Changes to a minibinder against GH21807

The target was GH21807, shown here as a sequence that may be one domain of it: MNSLKTATLRFANLASSATGALGKRDFTRSLWHMTKTPADAVGDHVTVLNVHKPSINCTCGCNVHTKGERELVEFLTEEILAERKVQKGKTVPTTLDGFSVKLTGSEVELSKQTDKEKVIISLNVNHTVDSEQEPEINPNADKPELGEMRSKPQFEVDIVKGNTTLSFTCSYLEGEAQEGEYNDVFSIDEMSIYEGEWNEKIYAVAGDVLDGYLYDLLMNLLEEKGISNEFAEKLSDLATAHEHISYIALLEKLSKFTGSK

The starting minibinder was: QRSLSDLSREERIEYYKFRIAKVVLRRANGSYTEEEARALYNAFEAAGLSLRQLLRMAREFLDTGDLDAFMREVDRRRALR

Folding the sequences together gives this model.
């Protein structure tokens, strides 16, 4: 049994590097204290000084919320509206190519039951649109285009027959393989087969040390079970939608938290 | 020659923001120079714009052609800081 805790633990170890956590911030909490004479807001590109009270020493003990809390709620209100406009009412489907879709917070589980086996696909959308997933940005194309921040999480495929589980951990491939043979959308990172519940003592083998023909046979097996290139692209679309919905929900919760009494 | 896989996360984010600046300039002017792209990138950073925010803003600009609206939003976000 691959519990949500077990899958989360394995995915957490593969989470994005912490090197991007310390982005530069030009933050000044003294916005009320920075300038004394704002100009009127008549220009298109330089209106900031007009409406901001740069040297206001606000000691408003009468406010239910601090200045920082009010500014945060105001900012979140604008951001939530902007993100919902881009979302355009998109939702995560309840089925995908015959798989039933179950969402539990950041976790996505797809399952399909056949006569003698169950195929379960598990992934987590946390940190999957951080800079590690490259948007398509080509300034030199004939017509300049922008891709979107895509969620291409590592995903687990479990094929369960009775008490035996054949398990694969898969990752999306970035860019075009330089071999020129195959345009696989994903690769097998590792596989294992076990009885009963998963535990950390179960032997697993990395996909890149498997015999090449065995690897190809396993990729064909996954395709037969429904995990094709086309399915993996749809899975990424689903993960992208769920991540965006989850991001908006986080902003909404933060706004509610900050604005509550 | 360094590939994207050799860059840190922060360096990759800067790279993508810089390419967004180039896309905006090419759509607005038909071309760009490295100096123009650098200047626009610096405006993004001064505004504290994240990659997600920039992609949203730039896509809206590509759809509407309204450069003034794009630059107004950059300036507005800079002013909040």
């Amino acid at each position: 049994m691959n519990s949500l805790k077990t899958a989360t633990l394995r995915f957490a170890n593969l989470a994005s590097s912490a090197t991007g956590a310390l982005g530069k911030r030009d933050f000044t909490r003294s916005l009320w204290h920075m300038t004394k004479t704002p100009a009127d807001a008549v220009g298109d590109h330089v209106t900031v000084l007009n409406v901001h009270k740069p040297s206001i020493n606000c000691t408003c003990g009468c406010n239910v919320h601090t200045k920082g809390e009010r500014e945060l709620v105001e900012f979140l209100t604008e951001e939530i509206l902007a993100e919902r406009k881009v979302q355009k009412g998109k939702t995560v489907p309840t089925t995908l190519d015959g798989f039933s879709v179950k969402l539990t917070g950041s976790e996505v589980e797809l399952s399909k039951q056949t006569d003698k086996e169950k195929v379960i696909i598990s992934l987590n959308v946390n940190h999957t649109v951080d800079s590690e997933q490259e948007p398509e940005i080509n300034p030199n194309a004939d017509k300049p285009e922008l891709g979107e921040m895509r969620s291409k999480p590592q995903f687990e495929v479990d094929i369960v027959k009775g008490n035996t589980t054949l398990s694969f951990t898969c990752s999306y491939l970035e860019g075009e393989a330089q071999e020129g043979e195959y345009n696989d959308v994903f690769s097998i990172d590792e596989m294992s087969i076990y009885e009963g519940e998963w535990n950390e003592k179960i032997y697993a083998v990395a996909g890149d040390v498997l015999d090449g023909y065995l690897y190809d046979l396993l990729m064909n097996l996954l395709e037969e079970k429904g995990i094709s290139n086309e399915f993996a692209e749809k899975l990424s679309d689903l993960a992208t939608a769920h991540e965006h919905i989850s991001y908006i929900a986080l902003l909404e919760k933060l706004s509610k938290f900050t604005g509550s009494k | 020659q360094r590939s994207l896989s050799d860059l840190s996360r922060e360096e990759r984010i800067e790279y993508y923001k810089f390419r967004i600046a180039k896309v905006v300039l090419r759509r607005a002017n038909g071309s760009y120079t490295e100096e123009e792209a650098r200047a626009l990138y610096n405006a993004f950073e001064a505004a504290g714009l994240s990659l997600r925010q920039l992609l949203r803003m730039a896509r809206e600009f590509l759809d509407t052609g309204d450069l003034d609206a794009f630059m107004r939003e950059v300036d507005r976000r800079r002013a909040l800081r």

All structures and binding effects described here came from computation, not measurement.

The first mutant combined R26I and L55R, and predicted affinity rose. In helix 1, binder Arg26 had hydrogen-bonded to the target backbone from Pro139 to Ala141; isoleucine instead rested on Pro144. In helix 3, Leu55 had lain against target Leu146 and Met149. Arginine, with its long stem and polar tip, kept the Met149 contact and added hydrogen bonds to Ser131 and the Gly147 backbone. The pose shifted, and neither change could be credited alone. This became the current lead.

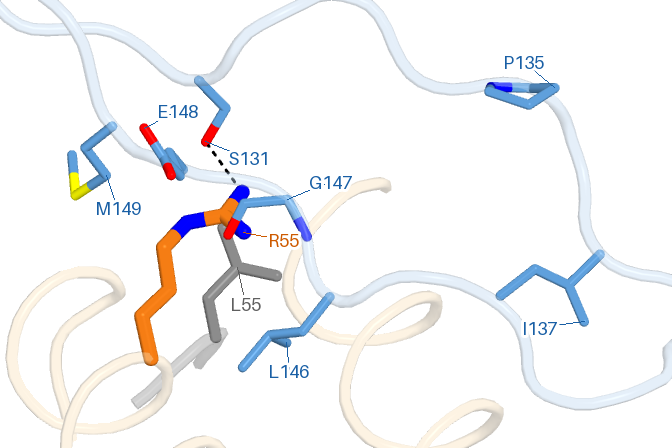
L55R near target Ser131, Gly147 and Met149, with the old side chain gray, the new one orange and target residues blue. The close-ups each come from a single predicted structure, whose polar contacts are dashed; the description keeps to bonds found in a majority of the models.

N29K with R56W was predicted to be severely damaging, and no reliable pose emerged. Binder Asn29 had made no lasting contact, but Arg56 in helix 3 had formed salt bridges with target Glu79 and Glu83. Putting a bulky, uncharged ring beside those acids was the likelier cause.

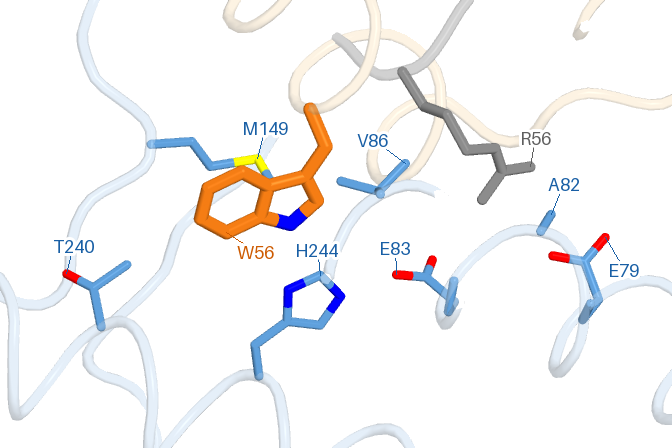
R56W near target Glu79, Ala82, Glu83 and Val86.

The mutant carrying L4S, V23W and R59M came out far behind the current lead in the prediction. Binder Leu4, in the N-terminal loop, had touched target Gln133, whereas serine only grazed Ile137. Tryptophan in helix 1 spread beyond valine's partner, target Pro144, onto Lys143 and Leu146. In helix 3, methionine could not reproduce Arg59's hydrogen bond to the target's Leu146 backbone. The binder adopted a different pose, perhaps to accommodate the large ring.

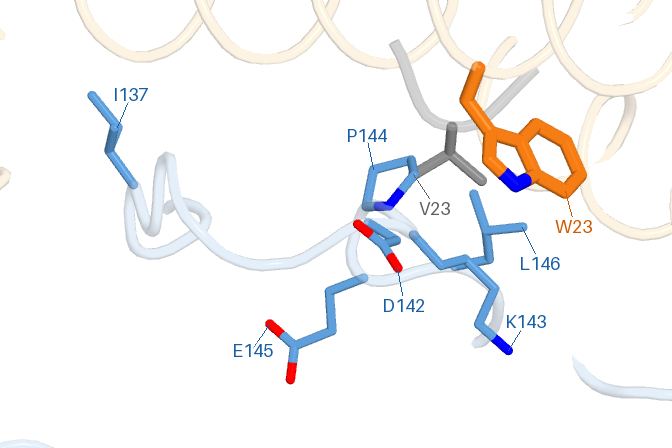
V23W near target Lys143, Pro144 and Leu146.

Predicted affinity also fell steeply with V23A and R76Q. Alanine only brushed the target loop where binder Val23 had sat on Pro144, and Gln76 in helix 4 lost arginine's salt bridge to target Glu78. With the tryptophan result, this suggested that position 23 suited a medium-sized side chain, although neither substitution was tested alone.

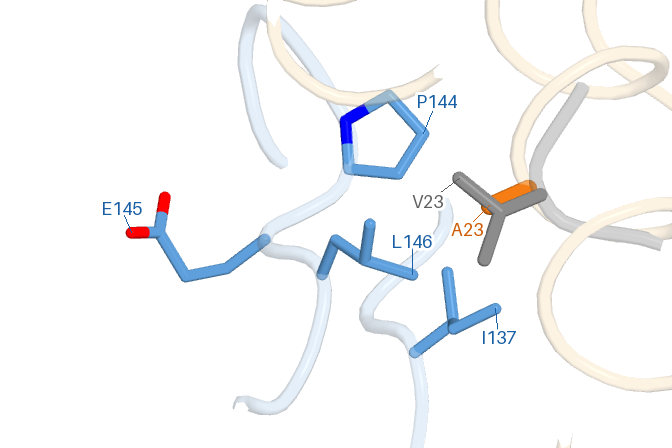
V23A near target Ile137, Pro144 and Leu146.

L4T with E45V was expected to give a weaker binder. Threonine gave up Leu4's contact with target Gln133, and valine in helix 2 scarcely reached target Ser30, where glutamate had had no regular partner. As the pose moved, binder Tyr15 lost its hydrogen bonds to the target backbone at Glu134 and Glu136, a plausible cost.

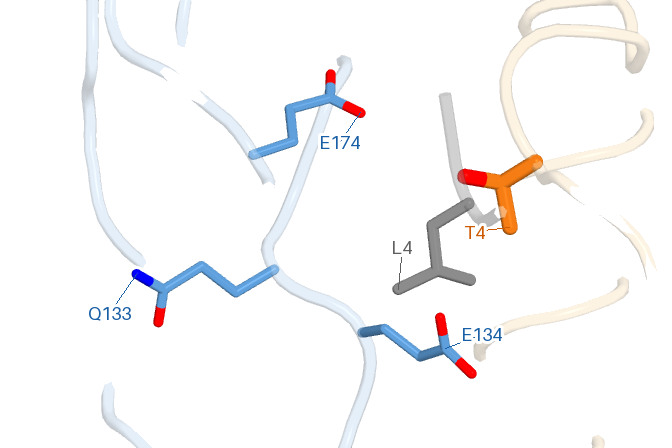
L4T near target Gln133, Glu134 and Glu174.

The helix 4 changes E73K, R78E and A79L together came out behind in the prediction. None of the original side chains had held the target steadily, and of the replacements only Leu79 did, against target Trp32. Binder Tyr15 again lost its backbone hydrogen bonds in a shifted pose, so the harm may have been indirect.

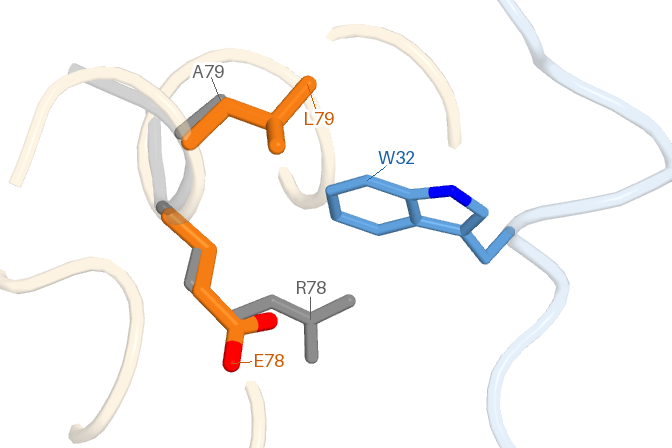
A79L and R78E with target Trp32, the old binder overlaid on the new pose.

Y16N with R59N was predicted to be advantageous. In helix 1, binder Tyr16 had leaned on target Ser131 and Glu134 and hydrogen-bonded to the Glu132 backbone; asparagine bonded to the backbone of both Glu132 and Glu134. Asn59 stayed against target Leu146 while the backbone hydrogen bond moved to Gly147. Short amides probably suited these loops, whose exposed backbone offers polar partners. Binder Arg12 also gained a salt bridge to target Glu174, and this mutant became the current lead.

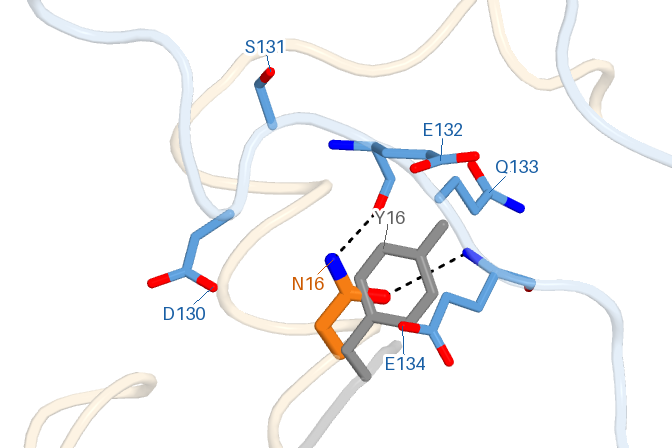
Y16N near target Ser131, Glu132 and Glu134.

With S3T, L51K and R52V, predicted affinity dropped sharply, and the binder could not be placed with confidence. Binder Ser3 had had no steady partner, and Leu51 in helix 3 had touched target Asp130. Its neighbor Arg52 had paired with target Glu243 while lying against Glu83, Met149 and Tyr247. Valine has neither that charge nor that reach, making it a likely contributor.

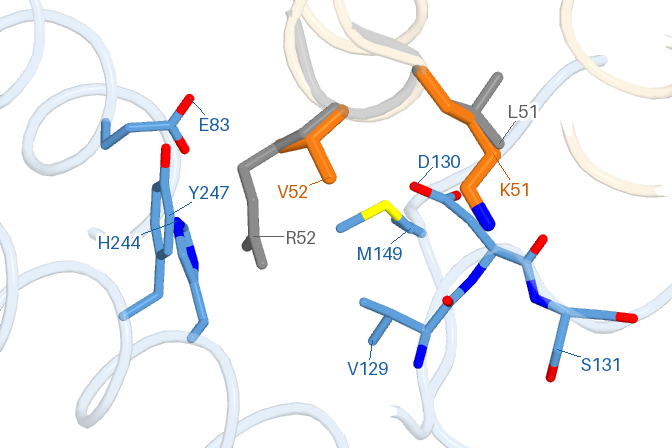
R52V and L51K near target Asp130, Met149 and Tyr247, the mutant overlaid on the earlier design's pose.

A weaker binder was expected from I13T, L62S and D68S. Threonine in helix 1 lost Ile13's contact with target Asp130, and serine in helix 4 lost Asp68's salt bridge to target Arg10. Position 62 touched target Leu146 only lightly either way. Binder Arg12 also parted from target Glu174, so several losses may have added up.

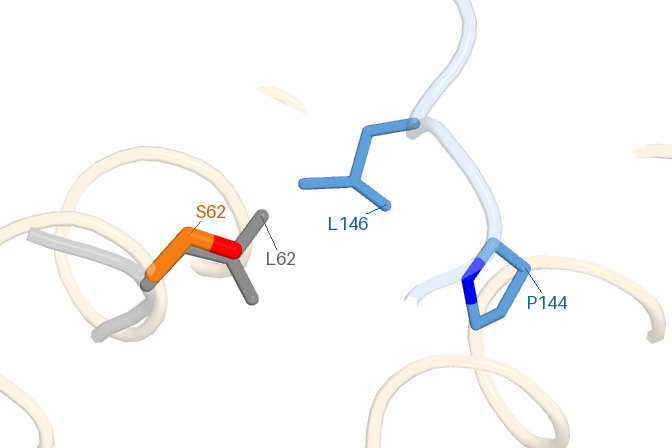
L62S near target Pro144 and Leu146.

Q53S, D75E and R76Y were predicted to be tolerated, leaving the current lead in place. Binder positions 53 and 75 had little target contact before or after. Tyr76 replaced the salt bridge to target Glu78 with a hydrogen bond, suggesting that a positive charge was dispensable there.

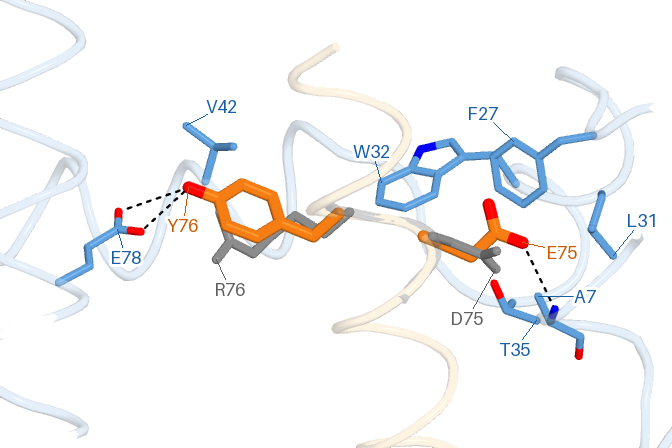
R76Y and D75E with target residues including Trp32 and Glu78, the old binder overlaid on the new pose.

The combination of R27A, L51F and L67I fell far behind in the prediction. Alanine removed binder Arg27's faint contact with target Pro144, and isoleucine in helix 4 lost Leu67's packing against target Ala7 and Phe11. Phe51 exchanged leucine's partner, target Asp130, for Ser131, Pro135 and Met149. The pose shifted and binder Arg12 lost its salt bridge to target Glu174, but the contacts singled out no one change.

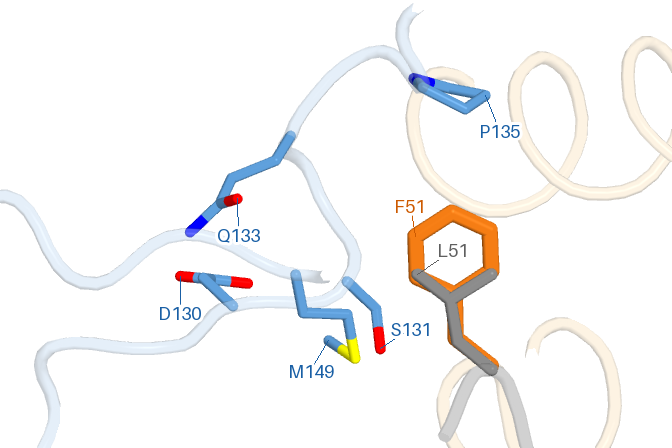
L51F near target Asp130, Ser131, Pro135 and Met149.

Predicted affinity was essentially unchanged by L25V and R76K. Valine in helix 1 still met target Phe11, as leucine had, and lysine preserved the salt bridge to target Glu78. Both changes conserved the local chemistry, and neither was carried forward.

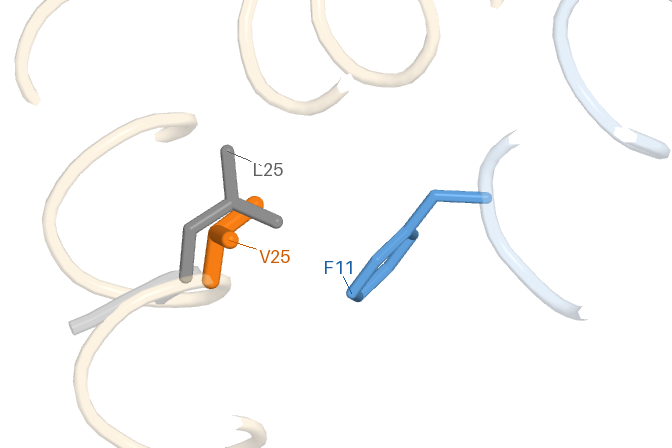
L25V beside target Phe11.

The mutant with R19Y, R38Q and R77F was expected to be a stronger binder. In helix 1, Arg19 had formed a salt bridge with target Glu134 and a hydrogen bond to the Pro135 backbone. Tyrosine gave these up but lay against Glu134, Pro135, Ile137 and Leu146 and hydrogen-bonded to the Glu145 backbone. In helix 4, Phe77 traded arginine's salt bridge with target Glu79 for packing on Phe75. Binder position 38 stayed out of contact. Rings probably suited these nonpolar patches, though their effects were not separated. This became the current lead.

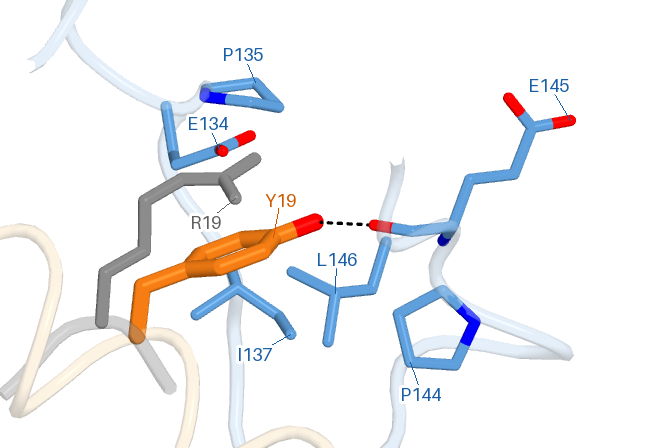
R19Y near target Glu134, Pro135, Ile137, Glu145 and Leu146.

N16R, E34I and R78F were together predicted to be highly damaging. Arg16 bonded to target Ser131 and Glu132 but lost asparagine's hold on the Glu134 backbone, as did neighboring binder Tyr15. Binder positions 34 and 78 had little or no target contact with either side chain. Like the earlier tyrosine, arginine may have been too large for position 16.

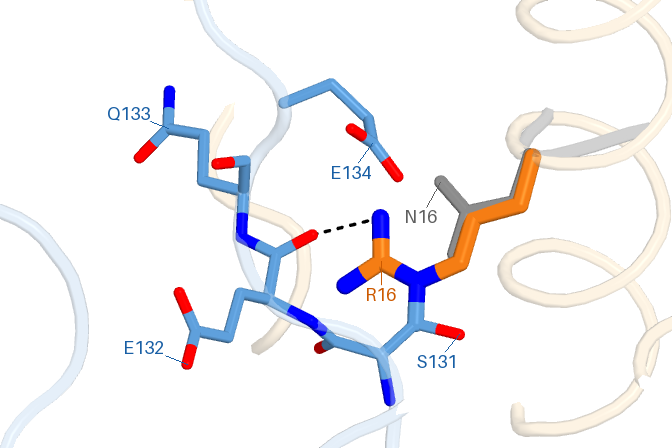
N16R near target Ser131, Glu132 and Glu134, the old binder overlaid on the new pose.

The best design carried Y16N, R19Y, R26I, R38Q, L55R, R59N and R77F. It was predicted to bind far more strongly than the start, with a confidently modelled interface.

Its sequence was: QRSLSDLSREERIEYNKFYIAKVVLIRANGSYTEEEAQALYNAFEAAGLSLRQLRRMANEFLDTGDLDAFMREVDRFRALR

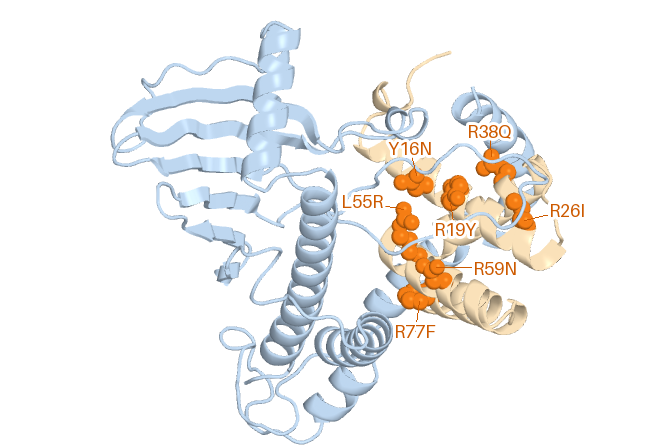
The whole final complex, with the target pale blue, the binder pale orange and side chains differing from the start as orange spheres.

Overall, the predictions favored a binder that gripped the target's loop from Asp130 to Met149 while pairing with nearby acids. The loop's backbone was met by Tyr15, Tyr32 and short amides at binder positions 16 and 59. Its nonpolar side chains suited tyrosine at 19 and medium-sized hydrophobic residues at 23 and 26, while target Phe75 suited an aromatic ring at 77. Binder arginines at 12, 52, 55 and 56 supplied charge for target Glu174, Glu243, Glu134 and the Glu79/Glu83 pair, respectively. Because changes always came in groups, the cautions remained inferences: the predictions argued against removing charge at 52 or 56, adding bulk at 16, making 23 much larger or smaller, or replacing leucine at 4 or 51.